# Nanobody mutations against a Pseudomonas BamE domain protein

The target is an outer membrane protein assembly factor BamE domain-containing protein from Pseudomonas.

Target sequence: MSRLSFLGAGVLGCVAACTNLSSTYRDEPLVAQVHKGMSIEQVRQIGGEPLRTSPRNVSPGSCDDYRLSGVQPYHVAFDADGRVAARGFINCEAFERADYQRLHPVREGGY

Starting nanobody, numbered sequentially along the chain: EVQLVESGGGVVQPGGSLRLSCVASRITVSSNGMAWYRQTPGNQRDWLATIIRDGSTYYADSVKGRFTVSRDNAKNTVYLQMNSLRPEDTALYYCRDNTSGYWGQGTLVTVSS

Here is the predicted structure of the unmutated complex.
Amino acid sequence: MSRLSFLGAGVLGCVAACTNLSSTYRDEPLVAQVHKGMSIEQVRQIGGEPLRTSPRNVSPGSCDDYRLSGVQPYHVAFDADGRVAARGFINCEAFERADYQRLHPVREGGY
Amino acid sequence: EVQLVESGGGVVQPGGSLRLSCVASRITVSSNGMAWYRQTPGNQRDWLATIIRDGSTYYADSVKGRFTVSRDNAKNTVYLQMNSLRPEDTALYYCRDNTSGYWGQGTLVTVSS
């Protein structure tokens, strides 16, 4: 089964591919086994060492970058207590942008 | 190289029970995240249960309350106790070491009258 790639898709045209990614990567341990509330150590026992860990700047905590099957970006984000708060089929950089937009929606004149 | 050998599969009637075993070599099961999956023909493997180093266990909703993962560190073995078996539990059952990514060869469970 061919993997759908986020490369070249950017924000545009990704919606249908994103809904199919859970199916495509269903047996990946990070997709199958990681749940909200797990600790950083528990996640590392499930999915191994991340490619990179970054501080979260919009919300407190950290974010781990993975690459599923060597090709598909995947993030696991942790809260200030080191517990899984979010995960998904984008890298940590894209997750930070989405987190910022969620907390600062586009508004006329807003601060 | 890591080797995982599943056993304990067989034919059982609906409502019955089986215990699967996964004997590991070249790893220590108590130090790793160990998981059980199953697969039917033409489908991807479905995750069922995981046991991690501190002894915590996690289950897919489809088996929660019916299946139990455990381990025996002295025998370097992970178990899957399957109770209240249903025909939809018919599958090839795999053990996985999450740390190395290695899969066993599988053991077949058939639930039929």
């Amino acid at each position: 089964m061919s993997r759908l790639s986020f490369l070249g898709a950017g924000v545009l045209g990704c919606v249908a591919a994103c809904t199919n990614l859970s199916s495509t990567y269903r047996d990946e341990p990070l997709v199958a086994q990681v749940h909200k509330g797990m600790s950083i150590e528990q996640v590392r026992q499930i999915g191994g060492e991340p490619l990179r860990t970054s501080p979260r700047n919009v919300s407190p905590g950290s974010c781990d970058d993975y690459r599923l099957s060597g090709v598909q970006p995947y993030h696991v984000a942790f809260d200030a207590d080191g517990r899984v708060a979010a995960r998904g089929f984008i890298n940590c950089e894209a997750f930070e942008r989405a987190d910022y937009q969620r907390l600062h929606p586009v508004r006329e004149g807003g601060y | 190289e890591v080797q995982l050998v599943e056993s304990g599969g067989g034919v059982v009637q609906p409502g019955g029970s089986l215990r699967l075993s996964c004997v590991a070599s070249r790893i220590t099961v108590s130090s790793n995240g160990m998981a059980w999956y199953r697969q039917t023909p033409g489908n991807q493997r479905d995750w069922l249960a995981t046991i991690i180093r501190d002894g915590s266990t996690y289950y897919a909703d489809s088996v929660k309350g019916r299946f139990t993962v455990s381990r025996d560190n002295a025998k370097n073995t992970v178990y899957l106790q399957m109770n209240s078996l249903r025909p939809e539990d018919t599958a090839l059952y795999y053990c996985r070491d999450n740390t190395s990514g290695y899969w066993g060869q599988g053991t077949l469970v058939t639930v039929s009258s």

All structures and outcomes here come from computation, and none has been measured in an experiment.

## Binder positions 58 and 33

The first round makes Y58Q in the binder's CDR2. The starting design has no dependable modelled position on the target, so Y58 has no known partners. How should Y58Q be rated for predicted binding?

Harmful, most likely. The variant also lacks a dependable position. Glutamine gives up an aromatic ring for a flexible polar chain, but there are no contacts to explain why that matters. The starting design remains the parent sequence.

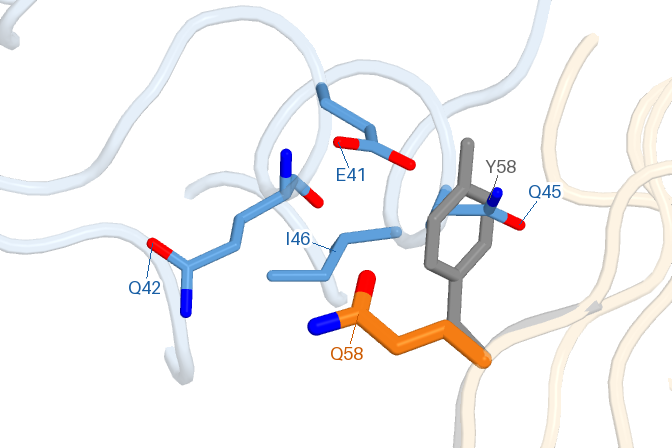
Y58Q near target E41, Q42, Q45 and I46, with the old side chain gray, the new one orange and target residues blue. Here and below, any dashes link polar atoms that lie close in one sampled model; the text goes by what most predictions agree on, which may be fewer bonds.

G33A adds a methyl group in the binder's CDR1, where the glycine likewise has no assignable contacts. How does G33A look for binding?

Very promising: predicted binding improves greatly, and the model now places the nanobody with confidence. A33 only grazes Q45 and I46 on a target helix, which seems too little to explain the gain. Alanine may also steady the local backbone, since it allows fewer conformations than glycine. G33A enters the parent sequence.

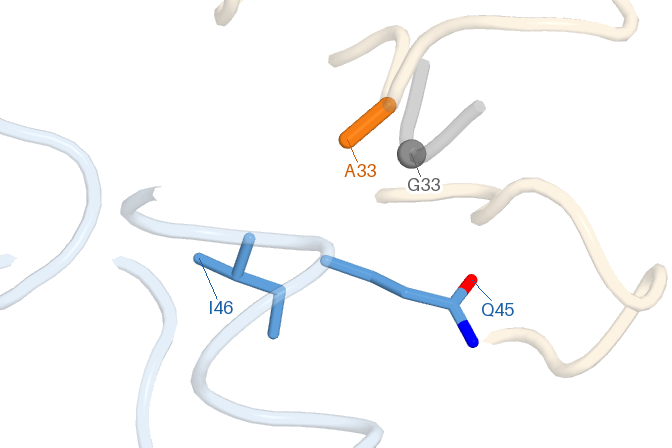
G33A beside target Q45 and I46.

## Around target P29, Q33 and Q45

In the binder's CDR3, R96 hydrogen-bonds to the backbone of target loop residue D27 and packs against target P29. Would R96S be a step backward for this binder?

Yes, predicted binding worsens sharply, and the complex becomes uncertain. Serine is probably too short to reach the loop or cover the proline ring. R96 stays.

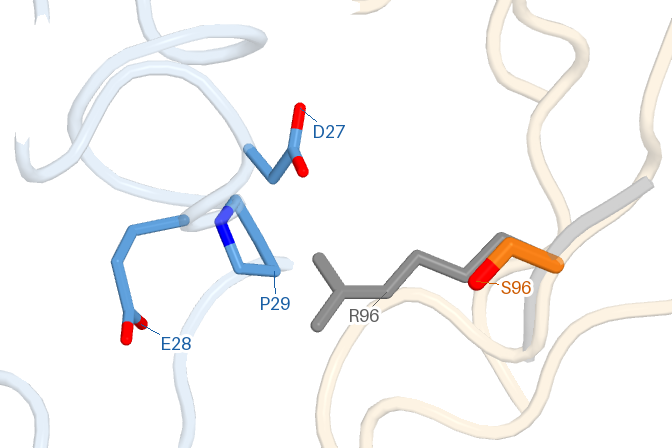
R96S with target D27, E28 and P29.

The binder's T50, in CDR2, both hydrogen-bonds to and rests against Q33 on a target helix. What rating does T50S deserve?

Very harmful, by prediction, with no reliable docking left. Serine keeps the hydroxyl and loses only a methyl group. That methyl may supply packing while holding the hydroxyl in a useful orientation. The parent sequence keeps T50.

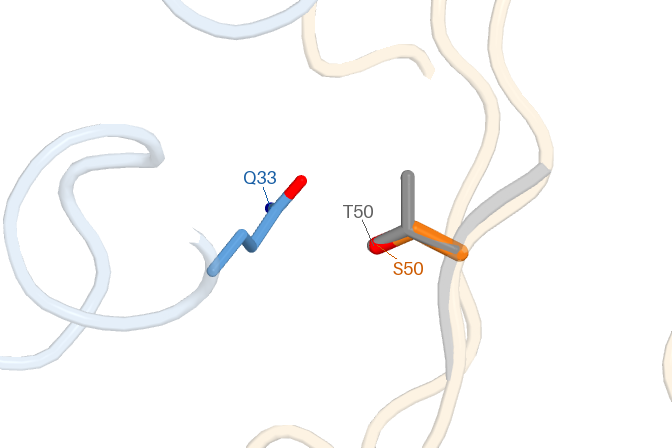
T50S next to target Q33.

A33L enlarges the binder's CDR1 alanine, which lightly brushes target Q45 and I46. How does this mutation look for binding?

Poor; predicted binding deteriorates badly, and the model no longer settles on an arrangement. A light contact need not mean there is space to fill. With glycine and leucine both far behind alanine, the site seems to suit a methyl group and little more. A33 is retained.

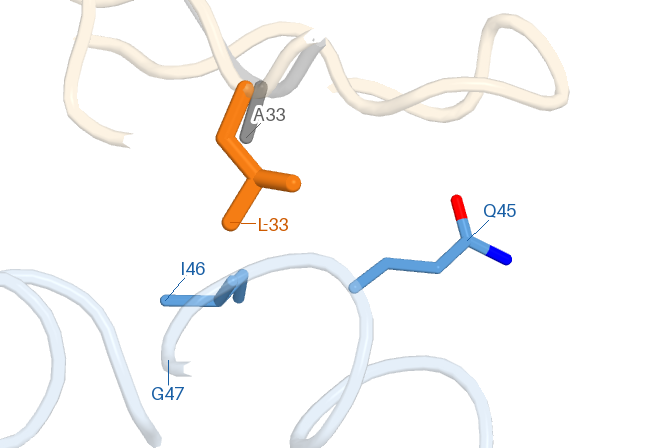
A33L alongside target Q45, I46 and G47.

T50H puts an imidazole ring in place of the binder threonine that packs and hydrogen-bonds with target Q33. Would that set the binder back?

Yes, by a wide predicted margin, and the nanobody's placement becomes doubtful. Histidine can form hydrogen bonds, but its nitrogens lie farther from the backbone than threonine's hydroxyl, and its ring may crowd Q33. The mutation is dropped.

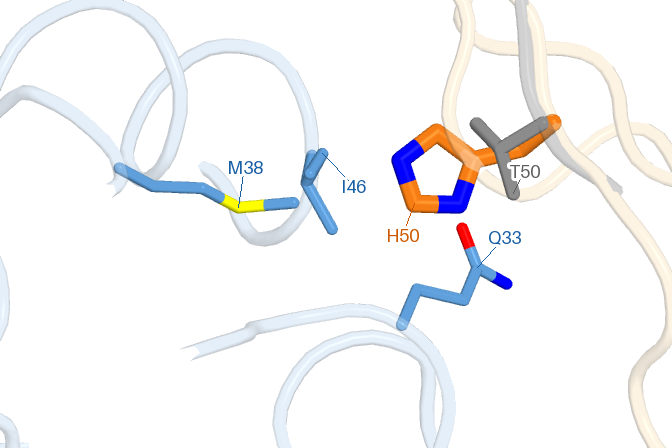
T50H among target Q33, M38 and I46.

R53, in the binder's CDR2, lies against target Q45 and hydrogen-bonds to it through a backbone contact. How does R53K rate as a modification?

Neutral, most likely, in its predicted effect. K53 keeps the backbone hydrogen bond and the positive charge, while the packing against Q45 disappears. That packing apparently contributes little. The parent sequence stays as it is.

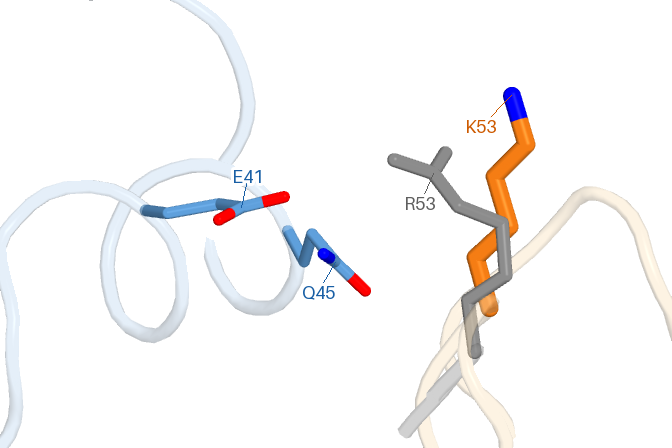
R53K near target E41 and Q45.

R96E reverses the charge of the binder residue that meets target P29 and the backbone of target D27. What is the outlook for binding?

Poor: the prediction is far worse, with no trustworthy complex. Glutamate cannot donate arginine's hydrogen bond, and it would bring negative charge toward the target's acidic D27 and E28. Repulsion is a plausible contributor, although uncharged serine also fares badly here. R96 is kept.

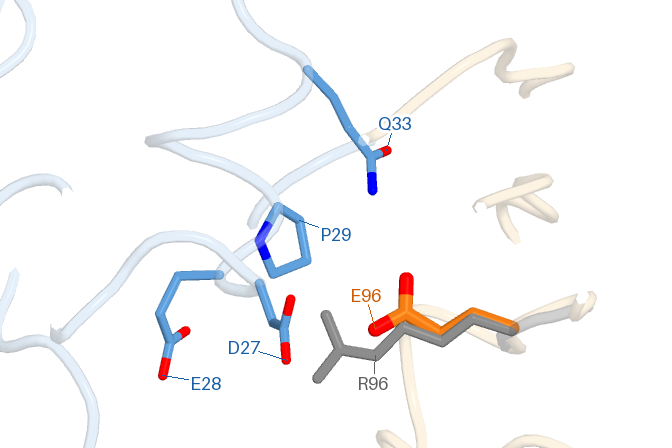
R96E with target D27, E28, P29 and Q33.

T50I keeps the branched shape of the binder's threonine, the partner of target Q33, but swaps its hydroxyl for an ethyl group. Is this a step backward?

Yes, a large one in the model, which cannot place the variant with confidence. Isoleucine offers Q33 no side-chain hydrogen bond and takes more room. Together with serine, it suggests that neither the hydroxyl nor the branching is enough alone. T50 remains.

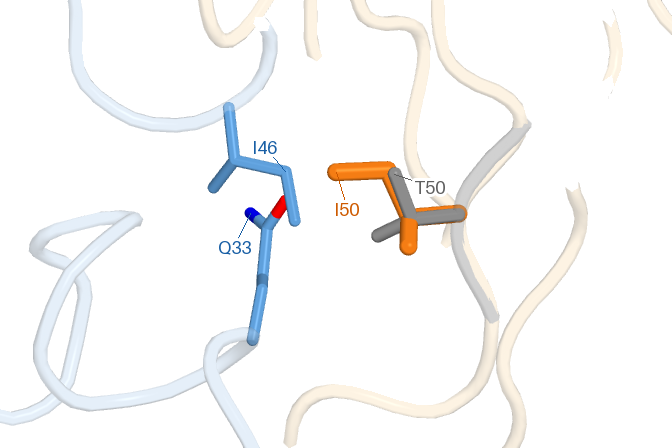
T50I beside target Q33 and I46.

The binder's N98, in CDR3, packs against target P29 and hydrogen-bonds to target Q33. How should N98K be judged?

Strongly harmful, according to the prediction, and the binding arrangement is left unresolved. Asparagine's compact amide can both donate and accept hydrogen bonds. Lysine only donates, and its longer chain may overshoot Q33 or put a charge where little water can reach it. N98 stays.

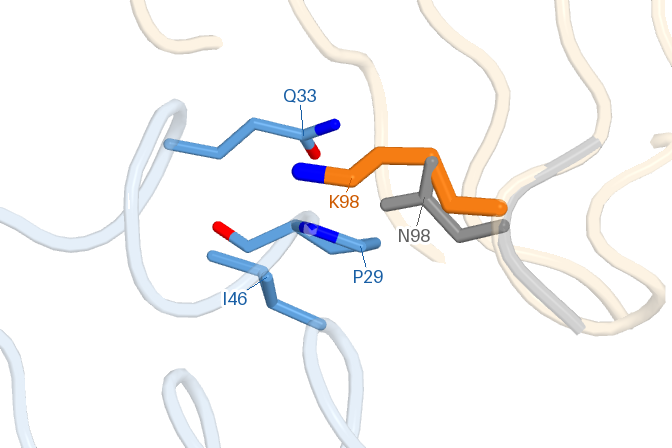
N98K with target P29, Q33 and I46.

T50Y replaces the binder threonine that rests on and bonds to target Q33 with a residue carrying its hydroxyl on an aromatic ring. How does T50Y look?

Poor; computed binding falls steeply, and no convincing complex emerges. The hydroxyl would sit much farther out, and the ring probably needs more space than is available. Threonine stays, ahead of smaller, larger and nonpolar replacements alike.

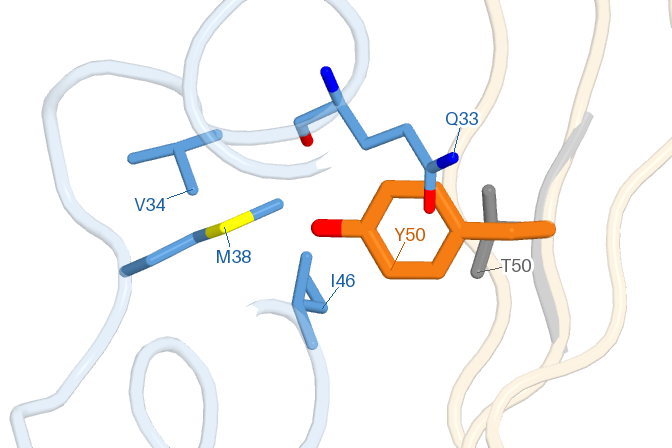
T50Y among target Q33, V34, M38 and I46.

N98Y brings an aromatic ring to the binder position where asparagine touches target P29 and hydrogen-bonds to target Q33. Would the binder lose ground?

Yes, predicted binding is much worse, and the docking turns unreliable. Aromatic rings often pack well against proline, but tyrosine here may be too bulky to do so while preserving the bond to Q33. Like lysine, it points to a need for a compact polar residue. N98 is retained.

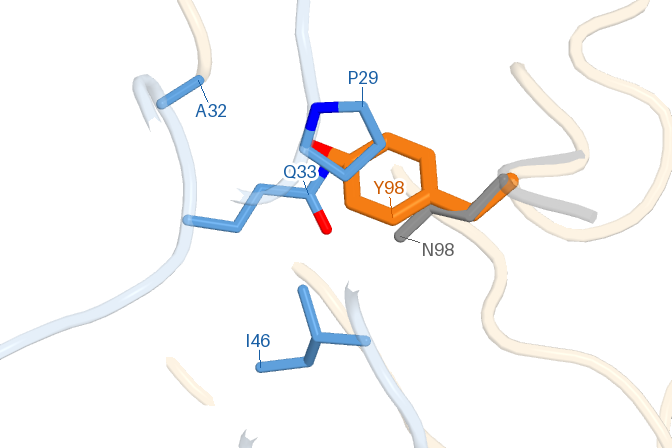
N98Y near target P29, A32, Q33 and I46.

## Facing target M38, Q42 and the D27 loop

In the parent sequence, binder Y58 packs against target M38 and Q42 and hydrogen-bonds to Q42. How would you rate Y58F, which removes only the hydroxyl?

Highly beneficial, as predicted. F58 keeps the packing on M38 and Q42 without the hydrogen bond, and elsewhere binder R96 loses its packing on target P29. These contacts alone do not explain the gain. The hydroxyl may cost more to strip of water than its bond repays, whereas a plain ring suits methionine. A preference for nonpolar surface would also fit the earlier glutamine result. Y58F joins G33A in the parent sequence.

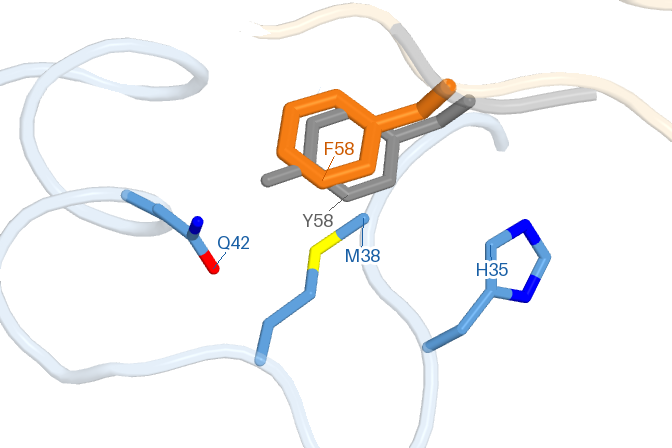
Y58F with target H35, M38 and Q42.

Binder R96 now contacts the target only by hydrogen bonding to the backbone of D27. How does R96Y look for binding?

Promising: predicted binding improves. Y96 gives up the bond to D27 and packs against target P29. A ring lying against proline probably buries useful nonpolar surface, which serine and glutamate would supply poorly. R96Y is carried forward.

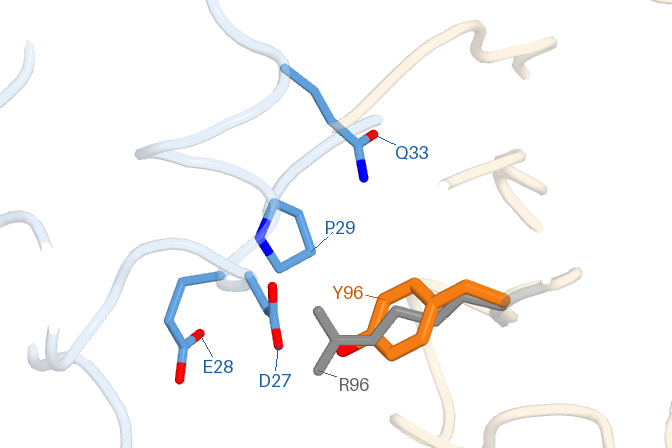
R96Y beside target D27, E28, P29 and Q33.

Y96L exchanges the binder's ring on target P29 for a branched aliphatic side chain. Would this be a step backward?

No, the prediction is more like standing still. L96 makes only glancing contact with target D27, P29 and Q33, so close aromatic packing appears dispensable. What leucine shares with tyrosine, and with arginine's stem, is a fair amount of hydrocarbon without negative charge, and that may be the real requirement. The parent sequence keeps Y96.

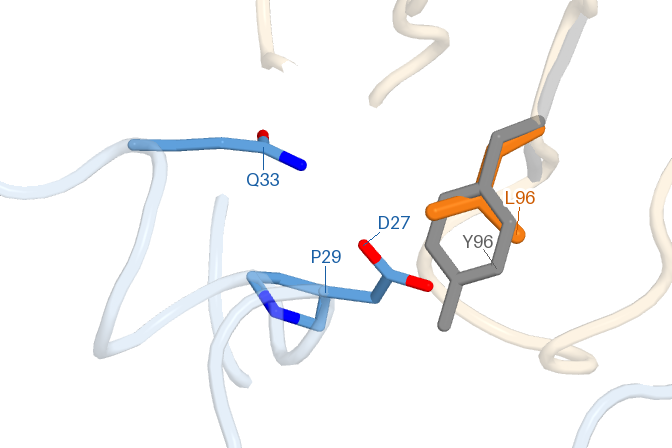
Y96L near target D27, P29 and Q33.

R53K is tried again, now with F58 and Y96 present. Binder R53 still has its packing and backbone hydrogen bond with target Q45. How does the mutation rate in this setting?

Neutral, most likely, with computed binding about the same. Once more lysine preserves the backbone bond and loses the packing, which suggests that arginine's particular shape matters little. R53 stays.

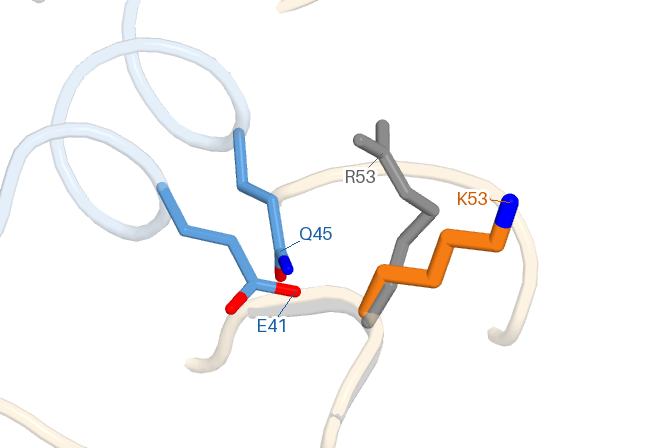
R53K with target E41 and Q45.

## The whole interface

The best design carries G33A+Y58F+R96Y and is predicted to bind far better than the start, with a confidently modelled interface.

Final sequence: EVQLVESGGGVVQPGGSLRLSCVASRITVSSNAMAWYRQTPGNQRDWLATIIRDGSTFYADSVKGRFTVSRDNAKNTVYLQMNSLRPEDTALYYCYDNTSGYWGQGTLVTVSS

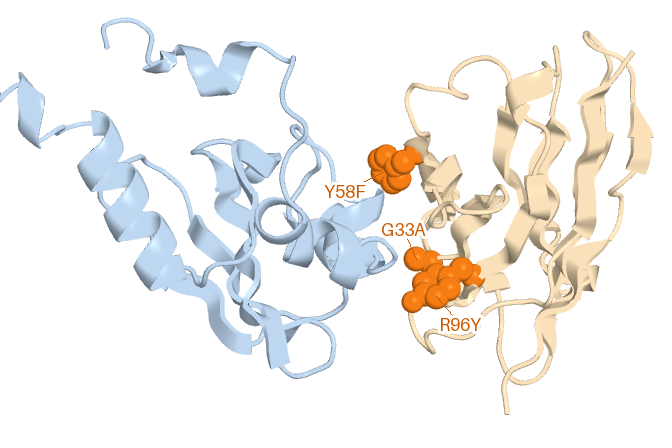
The final complex, with the target pale blue, the binder pale orange and side chains that differ from the start as orange spheres.

The predictions favor compact polar side chains facing target Q33. Binder T50 packs and hydrogen-bonds there. Binder N98 also bonds to Q33, rests on target P29 and, in the final design, bonds to the backbone of target I46. Every replacement tried at either position is far worse.

Nearby, the predictions favor nonpolar surface of a suitable size: alanine at binder position 33, phenylalanine at 58 against target M38 and Q42, and tyrosine or leucine at 96 near target P29. Binder position 53 accepts arginine or lysine, with neighbors I52 and D54 also contacting target Q45.

The nanobody's framework supplies much of the remaining modelled interface, though no round tests it. Binder R45 and D46 form salt bridges with target D27 and R26, respectively. Binder Y37 hydrogen-bonds to target Q33 and the D27 backbone, and binder Q44 meets target S23 and R26. Binder W47 covers target A32, Q33 and H35, while binder W103 lies against target D27.

On these predictions, a binder should avoid glycine or a bulky residue at position 33, a polar tip at 58, a very small or acidic side chain at 96, and departures from threonine at 50 or asparagine at 98.